Scientist: How does a nanobody grip a patch of leucines, alanines and exposed glycine backbone, with charged side chains at its rim? The patch belongs to UPF0235 protein EV659_103116 from Rhodothalassium salexigens.

The target sequence is: MTDAGADGRAGWAVLDGAATRAEGGLRLRVKLTPKAGRTGIQGVETTAQGPALKVQVTAVPEKGRANAALTAFLAKRLGLAKRDVTLEAGATSRHKTVFIVGAPDALAPLLESTLRP

The starting nanobody is: QVQLQESGGGLVQAGDSLRLSCAASGRTDGIYLMGWFRQAPGKEREFVAGITVLGGVAHYADFVKGRFTISRDNVKNTVYLQMNSLKPEDTAVYYCAAFARLPTRGRYEFLSYWGQGTQVTVSS

Colleague: Structures and binding changes alike are computed predictions, not measurements. Numbering is sequential along each chain, with no antibody scheme, and residues are the binder's unless I call them the target's.

Scientist: Y32N+R101K+Y108L binds about as well as the starting sequence. True or false?

Colleague: False; it is predicted to bind worse. Originally, Y32 rests on target G102 and hydrogen-bonds to target A103's backbone, R101 forms a salt bridge with target D84, and Y108 hydrogen-bonds to target R83. The variant cannot be placed reliably, and no single mutation can be blamed.

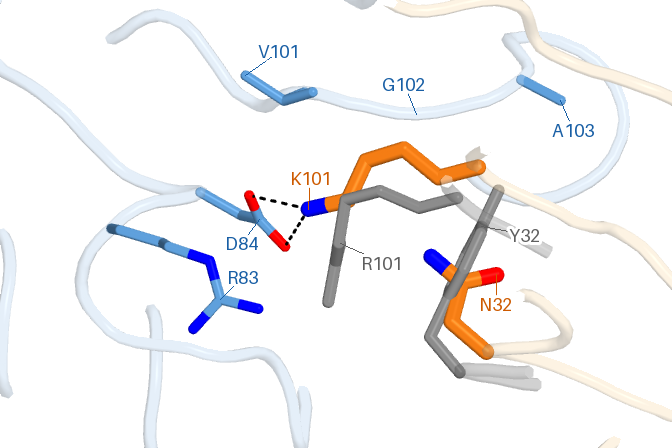
R101K and Y32N near target D84, G102 and A103, with old side chains gray, new ones orange and target residues blue. In every panel, a dashed line is a polar contact in that particular model; the text counts only contacts that most of the models share.

Scientist: Does T52I+H59W improve or worsen binding?

Colleague: It greatly worsens predicted binding, leaving no dependable pose. T52 hydrogen-bonds to target G79's backbone, and H59 lies against target L110. Isoleucine lacks threonine's hydroxyl, and tryptophan may be too bulky.

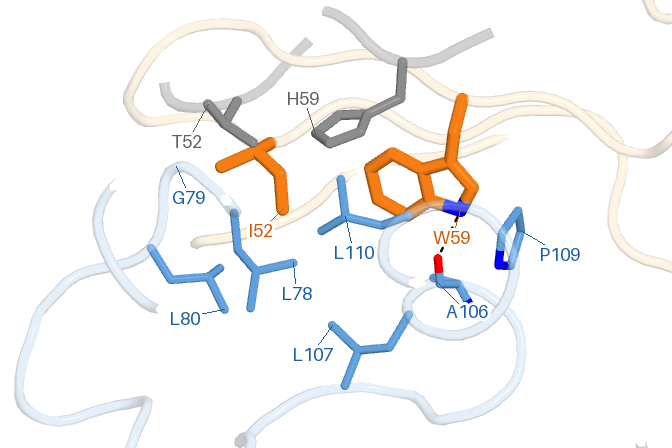
H59W and T52I beside target G79, P109 and L110.

Scientist: Tell me plainly whether Y32R+L33M+T52L helps or harms.

Colleague: It harms modelled binding severely. It replaces the Y32 ring, the T52 hydroxyl and the leucine touching target A106. Any could matter, and the new arrangement is uncertain.

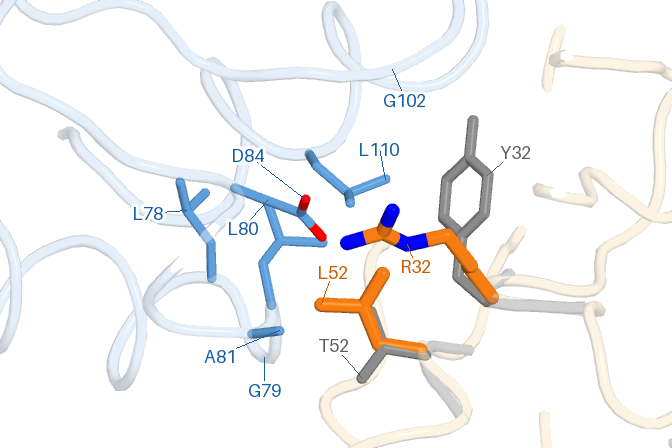
T52L and Y32R laid onto the earlier design's pose, near target G79 and G102.

Scientist: L54I+H59G leaves binding about the same. True or false?

Colleague: False; predicted binding is far better, and this becomes the parent sequence. In CDR2, I54 keeps target A81 but loses target L80, while G59 only grazes target L110 and S113. Those thinner contacts don't explain the gain.

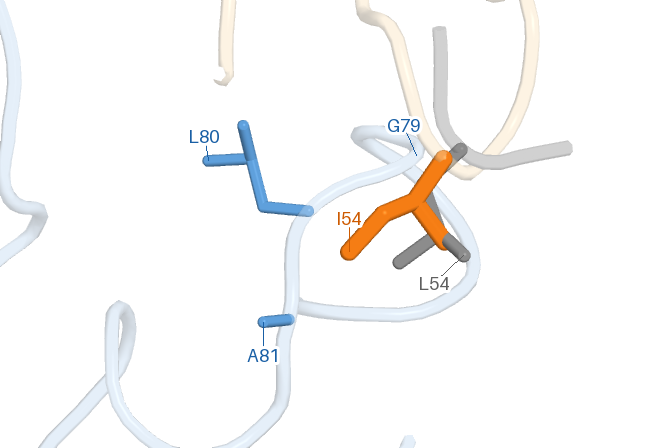
L54I beside target G79, L80 and A81.

Scientist: Can you tell me whether G59E+F110L improves or worsens binding?

Colleague: It worsens it sharply in the prediction, with no trustworthy placement. In the parent sequence, F110 covers target G24 and V101. Leucine may cover them poorly, and glutamate may put a charge beside nonpolar target L110.

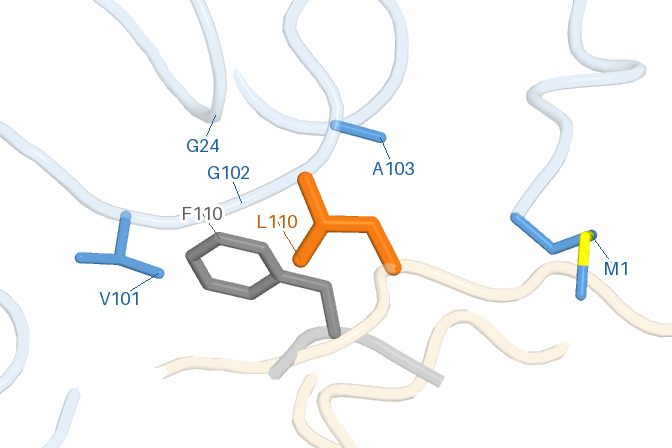
F110L near target G24, V101 and G102.

Scientist: Does Y32D+I54V+G55A help or harm?

Colleague: It harms predicted binding. D32 loses tyrosine's hold on target G102 and A103, and the shorter V54 loses target A81. A55 touches target G79, but without the backbone-to-backbone hydrogen bond that G55 makes there.

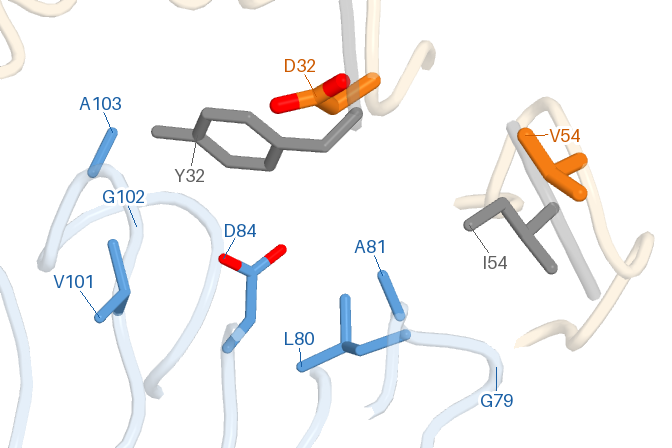
Y32D and I54V near target A81, G102 and A103.

Scientist: G55I alone roughly matches the parent sequence. True or false?

Colleague: False; it is expected to bind worse. Isoleucine trades the backbone bond with target G79 for simple packing. Glycine probably permits a loop shape that residues with side chains struggle to adopt.

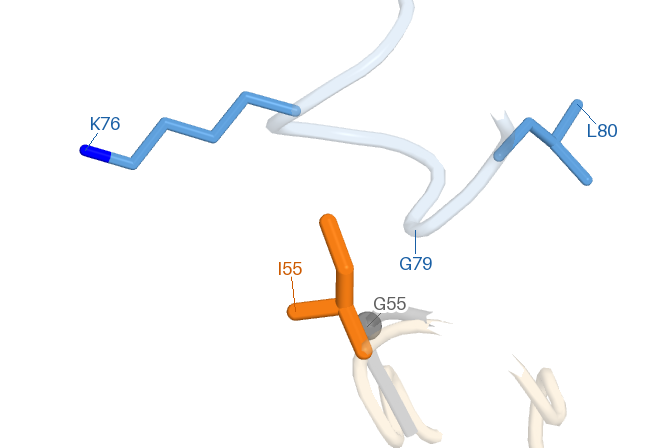
G55I beside target K76, G79 and L80.

Scientist: Is binding better or worse with I54Y+G55T+V57T?

Colleague: Much worse, as modelled, and the pose is unresolved. The mutations enlarge the residue on target A81, replace the glycine bonded to target G79, and make the valine against target L78 and G79 more polar. Their effects can't be separated.

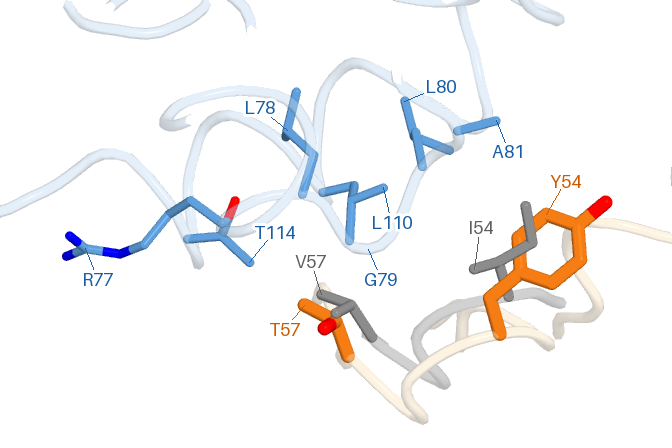
V57T and I54Y near target L78, G79 and A81.

Scientist: Plainly, does Y32K+L33T help or harm?

Colleague: It harms computed binding. K32 gains a salt bridge with target D84 but approaches positive target R83 and gives up tyrosine's contacts. T33 only brushes target A106. The bridge, even with a new contact between F110 and target A103, apparently cannot compensate.

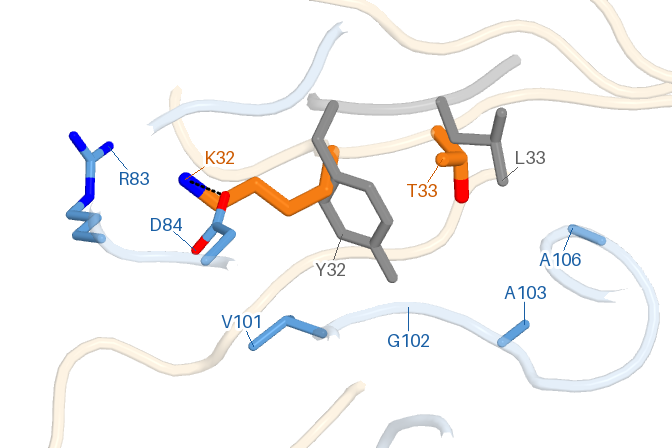
Y32K and L33T near target R83, D84 and A106.

Scientist: R101K by itself makes little difference. True or false?

Colleague: False; it is predicted to bind better and joins the parent sequence. This CDR3 lysine keeps the salt bridge with target D84, remains near target R83, and adds contact with target V101. Its smaller charged group may fit more comfortably. Its earlier pairing with Y32N and Y108L gives no sign of this benefit.

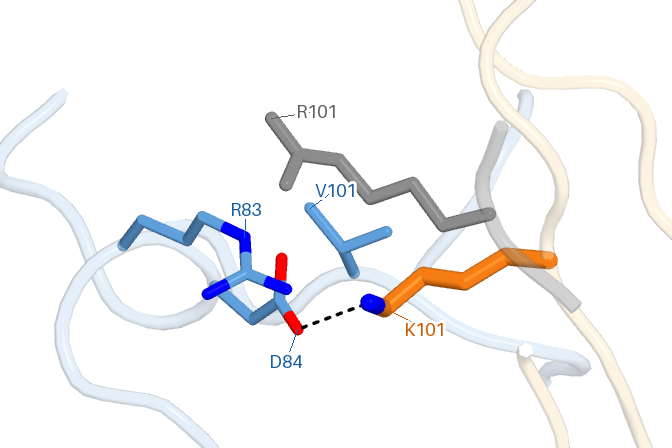
R101K beside target R83, D84 and V101.

Scientist: Does G55A alone improve or worsen binding?

Colleague: It worsens predicted binding. Packing again replaces the backbone bond to target G79, and T52 loses its bond to target L78's backbone and its contact with target L80. Even a methyl group seems to disturb this loop.

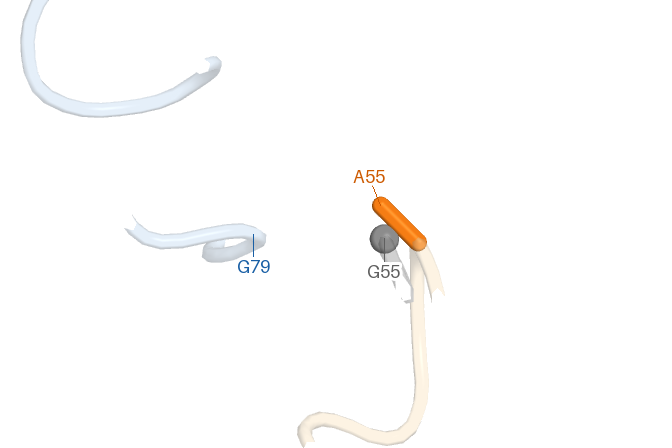
G55A beside target G79.

Scientist: Tell me whether G59H+F99Y helps or harms.

Colleague: It helps in the prediction, and both mutations carry forward. The restored histidine lies against target P109 and L110, while Y99 keeps phenylalanine's contact with target A106. Fuller packing on that helix may outweigh losing the hydrogen bonds from T52 to target L78 and Y60 to target S113, plus K101's contact with target V101. Neither mutation earns sole credit.

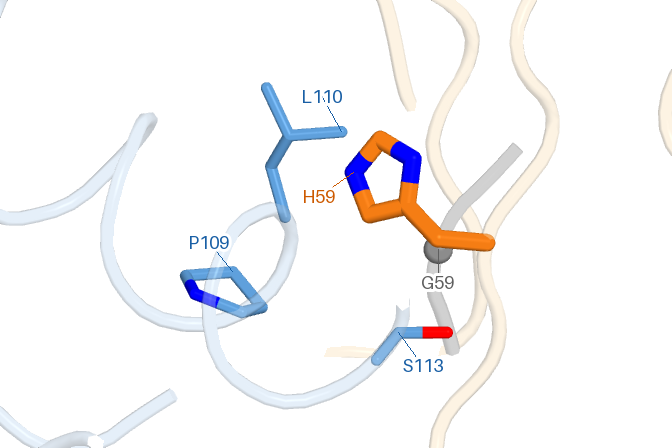
G59H beside target P109, L110 and S113.

Scientist: L33I+I54L+E109D and the parent sequence bind about equally. True or false?

Colleague: False; modelled binding improves, making this the parent sequence. I33 stays on target A106, and L54 regains target L80 alongside target A81. Neither E109 nor D109 contacts the target consistently. The wider leucine contact could contribute, but it isn't tested alone.

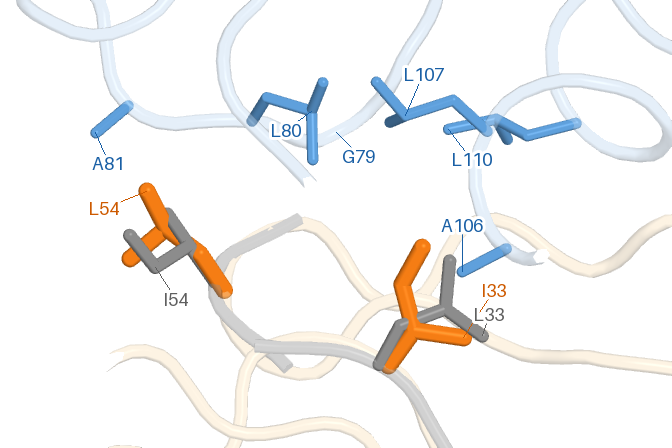
I54L and L33I near target L80, A81 and A106.

Scientist: Can you tell me whether Y99L improves or worsens binding?

Colleague: It worsens expected binding. Both residues touch target A106, and F110 even gains target A103, so the contacts don't account for it. An aromatic ring may support CDR3 better.

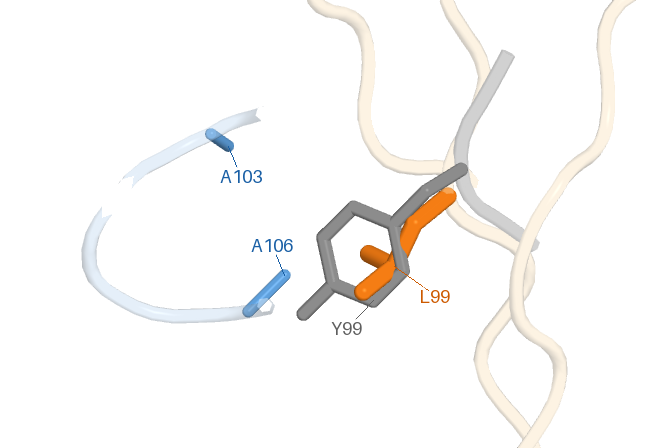
Y99L near target A103 and A106.

Scientist: Does I33R+V57L+F110Q help or harm?

Colleague: It harms predicted binding greatly, and no reliable complex emerges. Charged or polar groups replace the nonpolar ones on target A106 and on target G24, V101 and G102, which plausibly suits neither patch. The larger L57 might also crowd target L78 and G79.

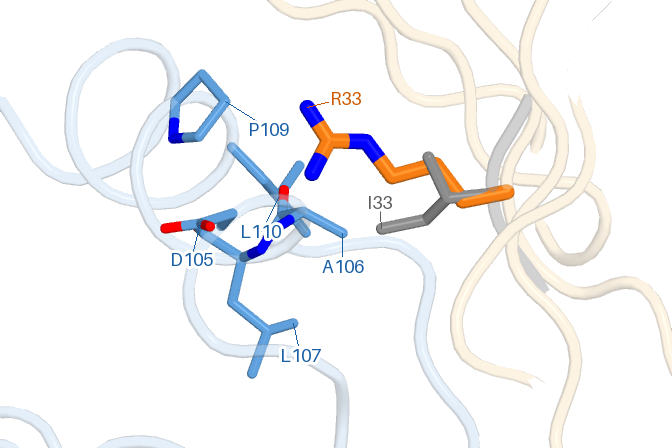
I33R laid onto the earlier design's pose, near target A106 and L110.

Scientist: A58G+F110Y binds about like the parent sequence. True or false?

Colleague: False; computed binding is far worse. Y110 hydrogen-bonds to target G24's backbone and touches target G102 and A103, but leaves target V101. Elsewhere, H59 moves from target P109 to target L78, and I33 replaces T52 on target L110. Position 58 has no lasting contact either way, but added flexibility there, or the new hydroxyl, could shift the interface.

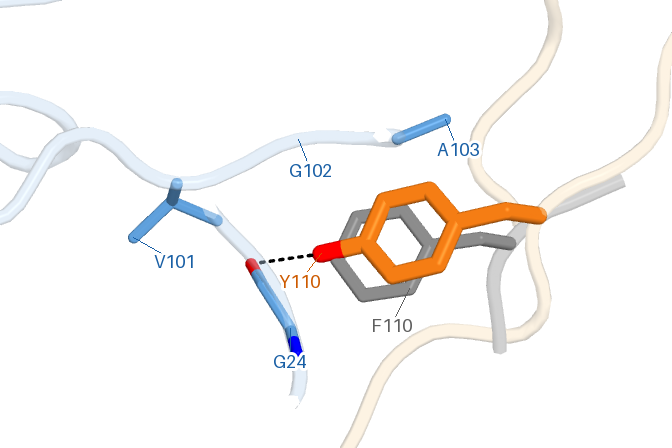
F110Y beside target G24, V101, G102 and A103.

Scientist: Does Y32L improve or worsen binding?

Colleague: It worsens predicted binding drastically, leaving the pose uncertain. Leucine is nonpolar but has neither a flat ring for target G102 nor a hydroxyl for target A103's backbone, which suggests that hydrophobicity alone is insufficient here.

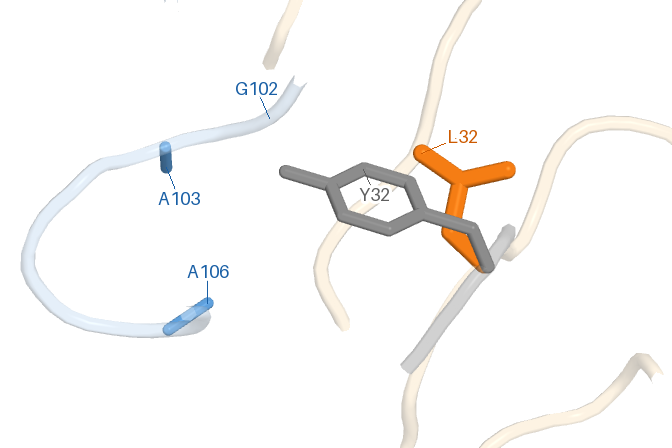
Y32L laid onto the earlier design's pose, near target G102 and A103.

Scientist: Which design comes out best overall?

Colleague: The one carrying L33I+F99Y+R101K+E109D, with L54 and H59 back as they began. It is predicted to bind far better than the start, with a confidently modelled interface.

Its sequence is: QVQLQESGGGLVQAGDSLRLSCAASGRTDGIYIMGWFRQAPGKEREFVAGITVLGGVAHYADFVKGRFTISRDNVKNTVYLQMNSLKPEDTAVYYCAAYAKLPTRGRYDFLSYWGQGTQVTVSS

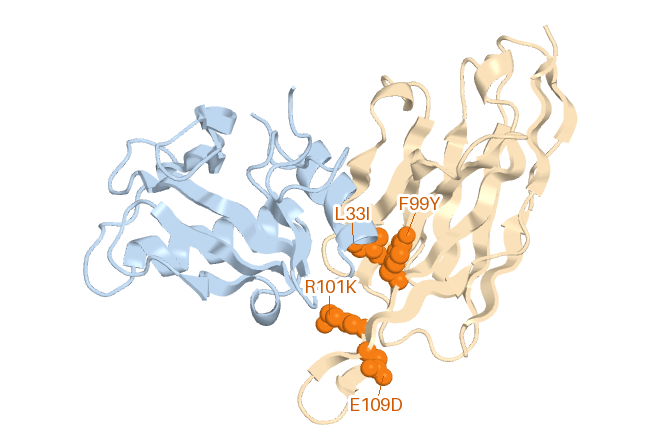
The final complex, with the target pale blue, the binder pale orange and side chains that differ from the start as orange spheres.

Scientist: So what does this target want from a binder?

Colleague: The predictions favor backbone hydrogen bonds surrounded by close nonpolar packing. Single mutations give the clearest preferences: tyrosine at 32 for target G102 and A103, glycine at 55 for target G79, lysine over arginine at 101 for target D84, and an aromatic ring over leucine at 99 for target A106.

Less directly, they favor threonine at 52 and aliphatic side chains at 54 and 57 along target L78 to A81, I33, F47 and H59 against the target helix bearing A106, P109 and L110, and phenylalanine at 110 over target V101. Glycine also serves at 59 in some designs.

They disfavor adding a side chain at 55 or removing the ring at 32 and, judging from combined mutations only, polar replacements at 33 or 110. A new salt bridge or hydrogen bond is not expected to pay off automatically when it costs existing packing.